Mutating a minibinder against 5-hydroxyisourate hydrolase

The target is 5-hydroxyisourate hydrolase: MADGNGERSHITTHILDTGTGRPASGVKATLEAKTASGWQEIGSGSTDADGRIKNLGPVQVEAGRYRISFETGGYFGKQGTESFFPAVSIDFFVNDVDEHYHVPLLISPFAYSTYRGS

The starting binder is: SKEKEKLYLFIFYMFHSNVAASKKNFKTDKAIKKYLQTERMFNLQKYVFEDLGLSDKDFEEYKKLIKSLN

All structures and outcomes described here are predictions from a structural model, plausible but untested by experiment.

1. Problem: Binder A21, in helix 1, touches target S108, F110 and A111, while binder D51, in helix 3, hydrogen bonds to target H102 and Y115. What follows from A21->Y with D51->I? Solution: A large predicted loss, so the starting design remains the parent. I51 packs against target H14, H102 and P104 without side-chain hydrogen bonds, and Y21 loses the backbone bond to target S108. The missing polar contacts may be responsible, but the two mutations cannot be judged separately.

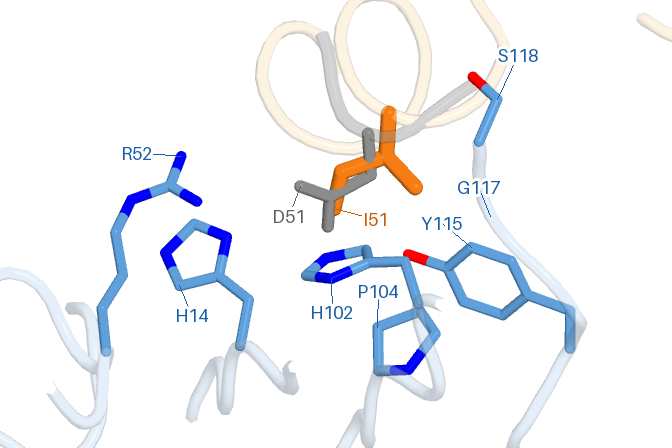
D51->I near target H14, H102, P104 and Y115, with the old side chain gray, the new one orange and target residues blue. Only one of the repeated predictions is pictured each time, with dashes for its possible hydrogen bonds; the discussion ignores those that don't recur across predictions.

2. Problem: Binder L44, in helix 3, rests on target L16, T18, G21 and R22. How does L44->H fare? Solution: It ranks far worse, and the model cannot place this mutant reliably. The patch probably prefers a nonpolar leucine to a polar ring.

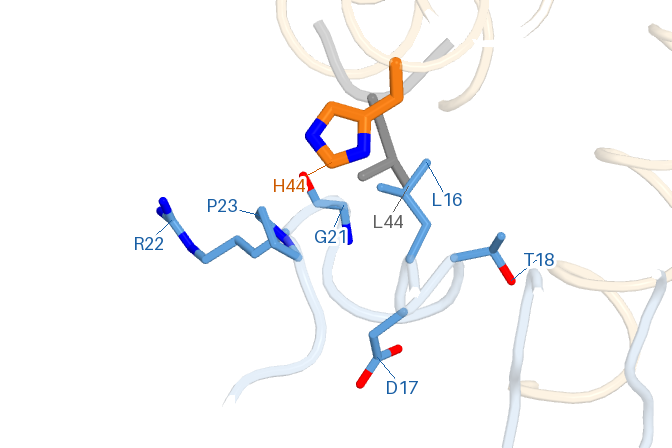
L44->H beside target L16, T18, G21 and R22.

3. Problem: In helix 3, binder R40 touches target G21 near the like charge of target R22, and binder V48 touches target Y115. What do R40->D and V48->Y do together? Solution: The mutant ranks worse. D40 forms a salt bridge with target R22 and Y48 still meets target Y115, but binder M14 loses its contact with that ring. Bulk at position 48 may cost more than the charge pair returns.

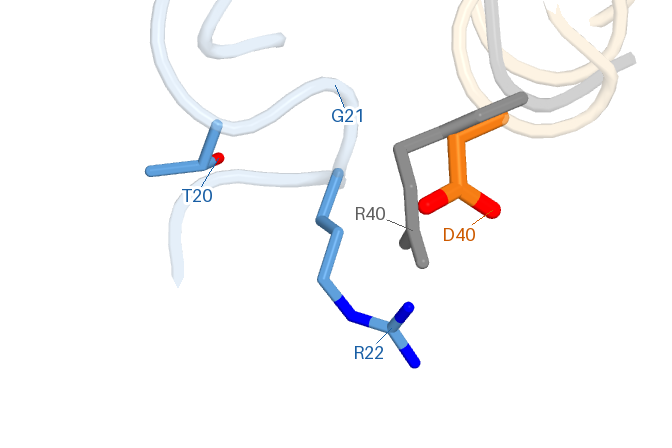
R40->D beside target T20, G21 and R22.

4. Problem: Binder N25, in a loop, has no lasting target contact, and binder V48 leans on target Y115. What about N25->R with V48->A? Solution: A predicted gain, and both mutations enter the parent. R25 hydrogen bonds to the backbone of target G19, while A48 only grazes target L16 and Y115. The added bond, relief of crowding, or both could explain it.

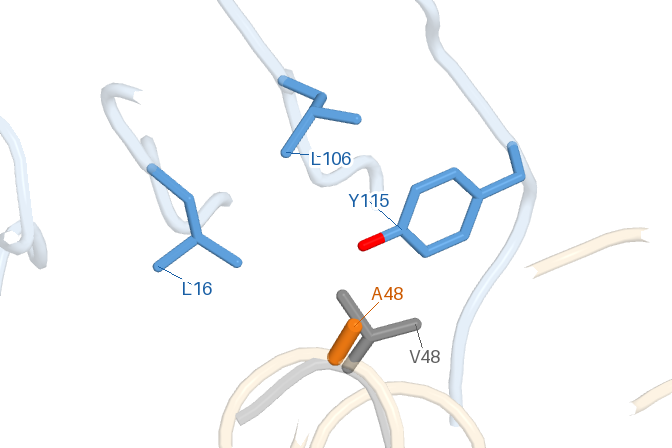
V48->A near target L16, L106 and Y115.

5. Problem: Binder loop residue K23 forms a salt bridge with target E82 and touches target F110, while binder L44 covers the patch around target L16. Where does K23->R with L44->T rank? Solution: Far below the parent. R23 holds no steady contact, and T44 hydrogen bonds to the backbone of target G21 but no longer packs against target T18 or R22. Either the broken salt bridge or threonine's shorter reach could matter.

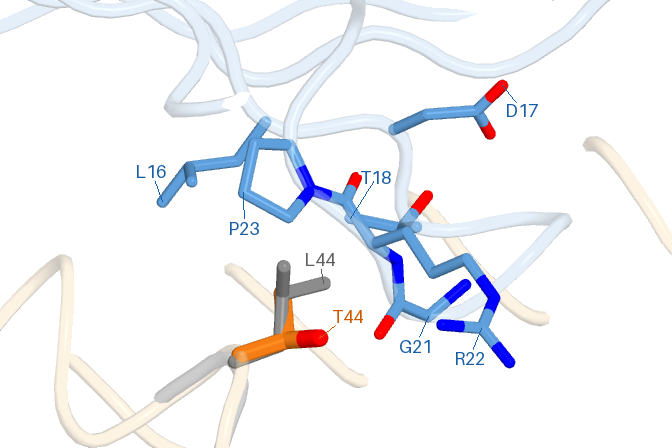
L44->T among target L16, T18, G21 and R22.

6. Problem: Binder N18, in helix 1, hydrogen bonds to target T18, S108 and the L106 backbone. What does N18->S change? Solution: The ranking is about level, and the parent stays. S18 keeps the bond to target T18, and binder A21 gains backbone bonds to target S108 and F110, perhaps making up for those the shorter side chain gives up.

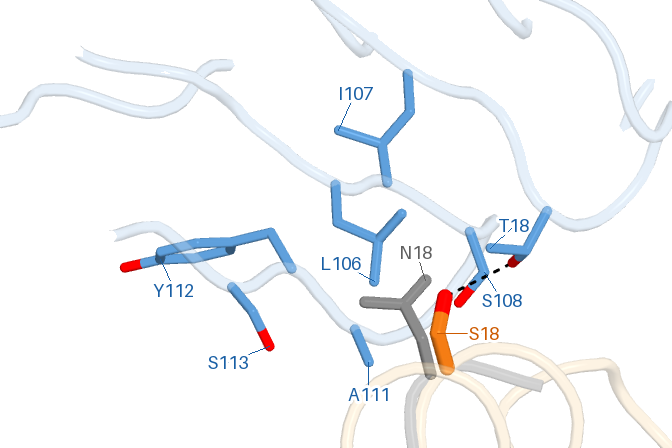
N18->S near target T18, L106 and S108.

7. Problem: Binder N18 has that same hydrogen-bond network, and binder R40 lies against target G21. What happens with N18->V and R40->K? Solution: No appreciable change is predicted, and neither is kept. V18 packs against target L106, I107, S108, A111 and Y112, while K40 still touches target G21. Nonpolar packing seems able to replace the asparagine's bonds.

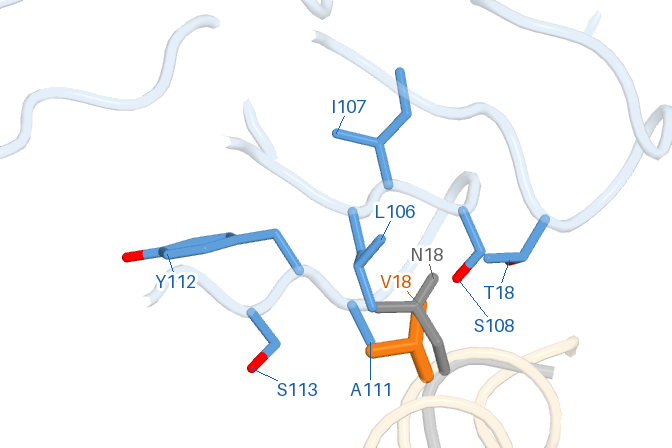
N18->V among target L106, I107, S108, A111 and Y112.

8. Problem: Binder A21 touches only target F110 in this parent. How does A21->K compare? Solution: It ranks worse. K21 adds backbone bonds to target S108 and F110, but binder N18 loses its bond to the target S108 backbone, and binder R25 its bond to target G19. The longer side chain may improve its own contacts at its neighbors' expense.

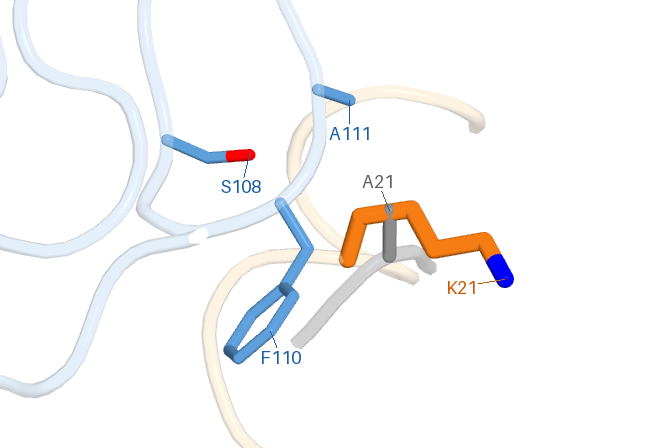
A21->K beside target S108, F110 and A111.

9. Problem: Binder N18 bonds to target T18 and S108, and binder L44 lies across target L16, T18, G21 and R22. What comes of N18->Y with L44->T? Solution: A large predicted loss, with no dependable bound structure to inspect. Tyrosine may be too big for its site, though L44->T also appears in mutant 5 and could account for the loss itself.

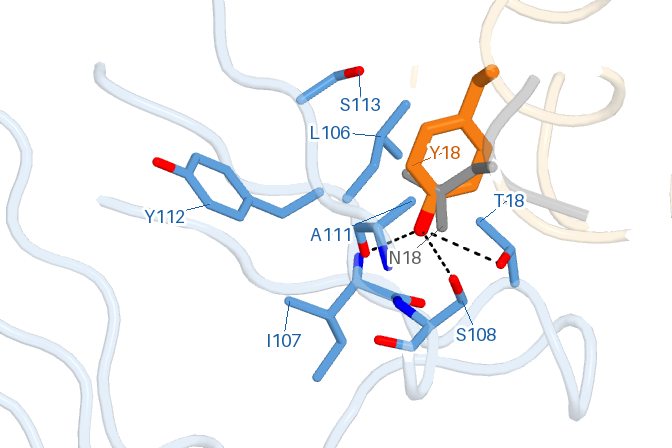
N18->Y near target T18, L106, S108 and Y112.

10. Problem: In helix 1, binder M14 packs against target L106, S113 and Y115, one turn from binder N18 and its bonds to target T18 and S108. How do M14->R and N18->V fare? Solution: The mutant ranks better and becomes the parent. R14 hydrogen bonds to target S113 and the T114 backbone while touching target Y115. V18 nestles among target T18, L106 to S108 and A111 to S113. Arginine plausibly suits this strand because its long stem can pack while its tip donates hydrogen bonds.

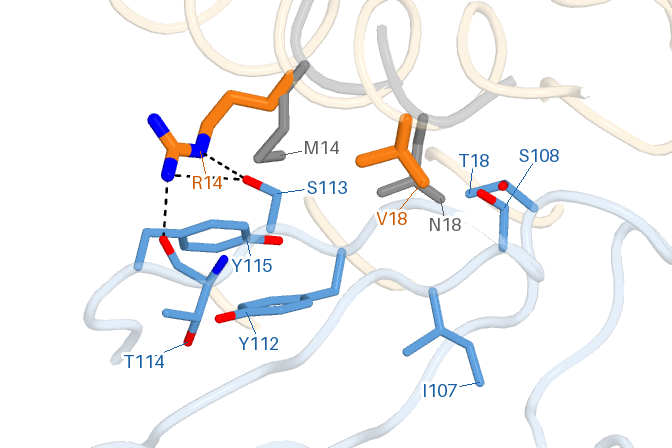
M14->R and N18->V near target T18, S108, S113, T114 and Y115.

11. Problem: Binder V18 now fills the site around target L106 and A111. What does the reversal V18->N do with binder R14 present? Solution: It ranks about the same, so valine stays. N18 hydrogen bonds to target T18, S108 and S113, while binder R14 loses its bond to target S113. Since either residue serves at position 18, the predicted gain of mutant 10 probably comes from M14->R.

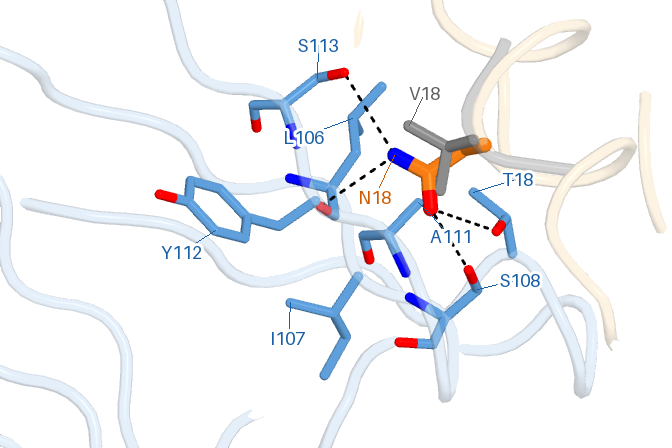
V18->N among target T18, L106, S108 and S113.

12. Problem: Binder F49, in helix 3, makes no sustained contact with the target. What is the effect of F49->L? Solution: A predicted gain, which is carried forward. L49 also stays off the target, though binder I11 now touches target Y115. The leucine may change how the helices settle together, but its own contacts offer no explanation.

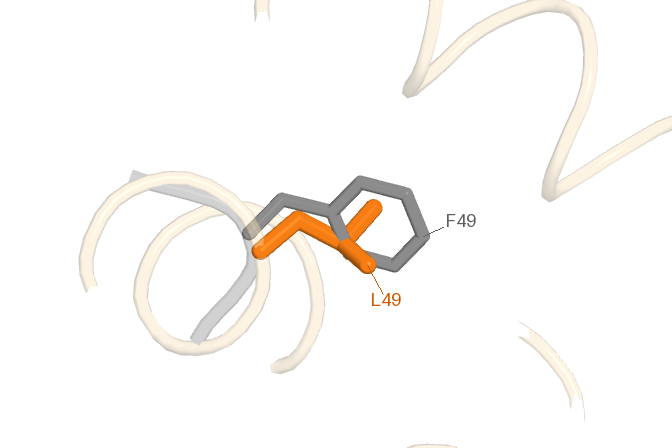
F49->L, with no target residue near enough to draw.

13. Problem: Binder R14 bonds to target S113 and touches target Y115, while binder loop residue S22 has no regular target partner. Where does R14->M with S22->D land? Solution: It ranks far worse. The binder shifts, M14 meets target T18 instead, and D22 finds no partner. Binder F10 and I11 both leave target Y115. The arginine may help hold helix 1 in register, although this pair alone cannot show that.

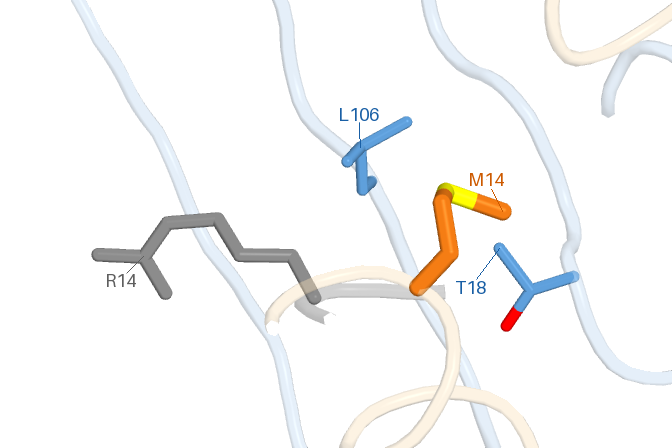
R14->M near target T18 and L106, with the old binder overlaid on the new pose.

14. Problem: Binder A48 just brushes target L16 and Y115. What does A48->V bring? Solution: A predicted loss. V48 packs against target Y115, but binder F10, I11 and R14 all lose touch with that ring. Alanine probably leaves room for helix 1 to reach it, which suggests that V48->A contributes to the result of mutant 4.

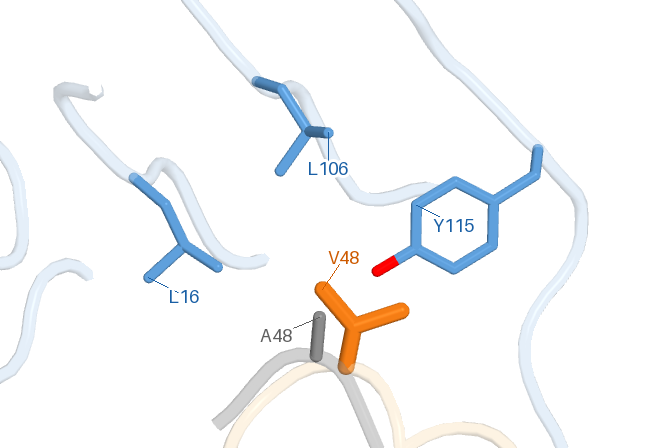
A48->V near target L16, L106 and Y115.

15. Problem: In helix 1, binder F10 touches target Y115, and binder V18 contacts target T18, L106 to S108 and A111 to S113. How does F10->Y with V18->L rank? Solution: Far worse than the parent. Y10 has no stable target contact, and L18 no longer packs against target I107, S108 or S113. Leucine may be too long for the site, or the added hydroxyl may be unwelcome at position 10.

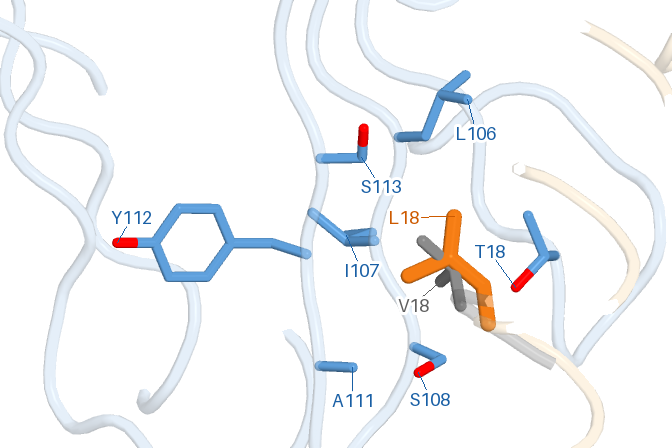
V18->L among target T18, L106, I107, S108 and S113.

16. Problem: Binder A48 still makes only glancing contact with target L16 and Y115. What about A48->F? Solution: This mutant ranks worse. F48 reaches target L16, but binder I11 and R14 come off target Y115. As with valine, a larger side chain here appears to disturb the packing of helix 1.

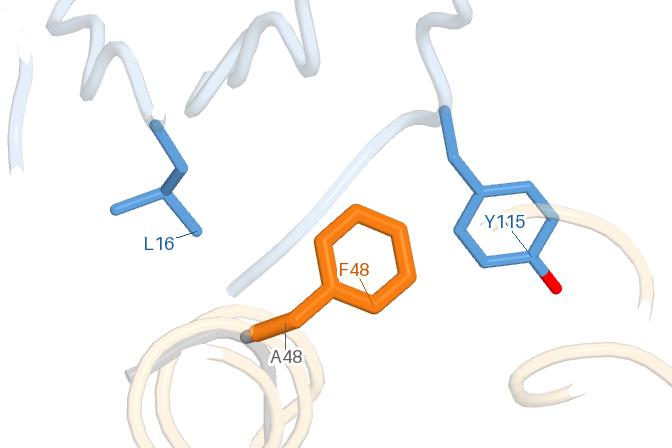
A48->F beside target L16 and Y115.

17. Problem: Binder S22, in the loop after helix 1, has no persistent target contact. What does S22->D do alone? Solution: It gives a predicted gain and joins the parent. Binder D22 and A21 both now touch target F110. No salt bridge appears, so aspartate may act by shaping the loop. The loss in mutant 13 therefore points to R14->M, alone or through the combination.

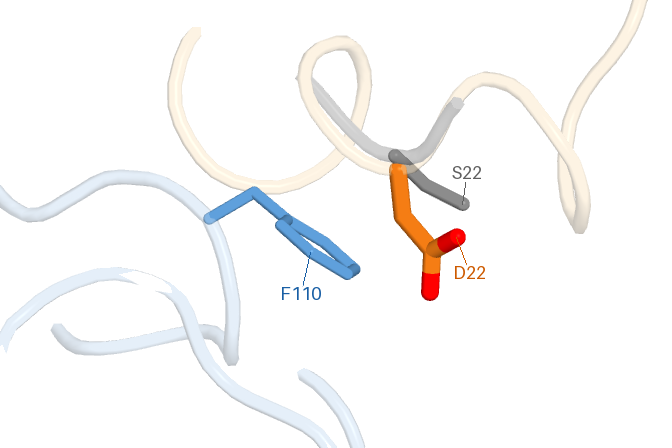
S22->D beside target F110.

18. Problem: Binder R25 bonds to the backbone of target G19. Binder D51 hydrogen bonds to target H14 and H102 and forms a salt bridge with target R52. What follows from R25->M with D51->Y? Solution: A predicted loss. M25 scarcely reaches target G19. Y51 packs more widely and keeps the bond to target H14, but loses the salt bridge and the bond to target H102. The extra packing apparently cannot repay the polar contacts lost at the two sites.

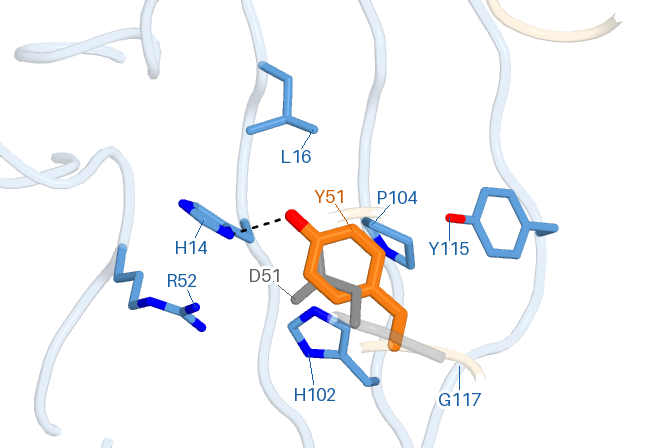
D51->Y near target H14, R52, H102, P104 and Y115.

19. Problem: Binder R14 bonds to target S113 and the T114 backbone, and binder R25 to the backbone of target G19. How do R14->W and R25->H fare? Solution: They rank far worse. W14 keeps a bond to target S113 and packs against target L106 and Y115, but misses target T114, while H25 has no steady contact. Arginine's reach toward backbone oxygens may matter at either position or both.

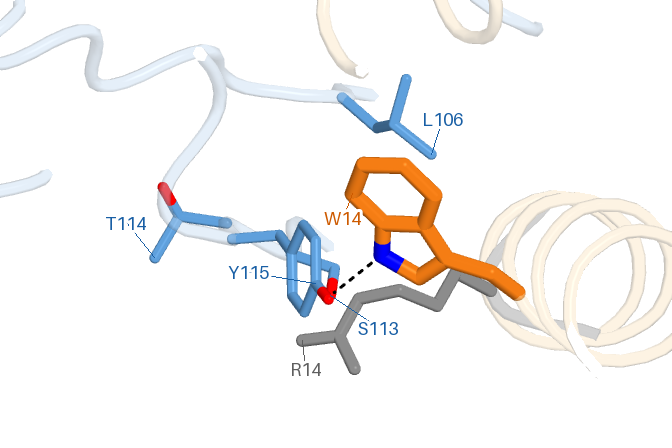
R14->W near target L106, S113, T114 and Y115.

The best design is mutant 17, which carries M14->R, N18->V, S22->D, N25->R, V48->A and F49->L. It ranks far better than the start, and its interface is predicted with confidence.

Its sequence is: SKEKEKLYLFIFYRFHSVVAADKKRFKTDKAIKKYLQTERMFNLQKYALEDLGLSDKDFEEYKKLIKSLN

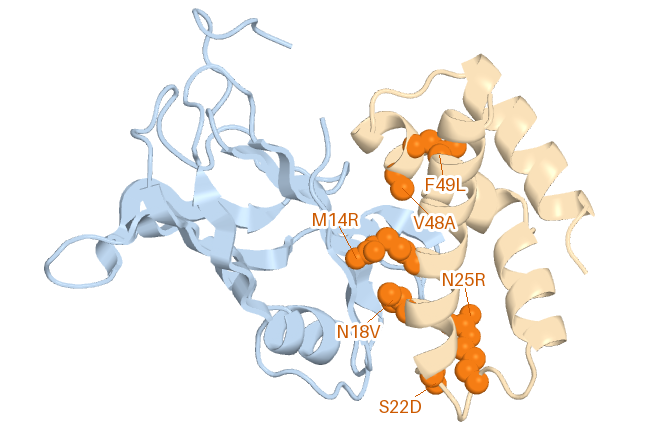
The final complex, with the target pale blue, the binder pale orange and side chains that differ from the start as orange spheres.

In binder helix 1, the predictions favor arginine at 14, bonding to target S113 and T114 and joining binder F10 and I11 around target Y115. Position 18 suits a compact side chain beside target L106 and S108, with valine, asparagine and serine ranking alike. In and beside the following loop, they favor alanine at 21 and aspartate at 22 against target F110. Arginine at 25 reaches the backbone of target G19, though it is never tested alone.

In binder helix 3, the predictions favor leucine at 44 on the patch around target L16, alanine at 48, and leucine over phenylalanine at 49. Aspartate at 51 appears well matched to target H14, H102 and R52, although its replacements all come with a second mutation. They disfavor polar residues at 44, larger ones at 21 and 48 and, less certainly, bulk at 18. A new contact seems worth little against this target if it displaces those the binder already makes.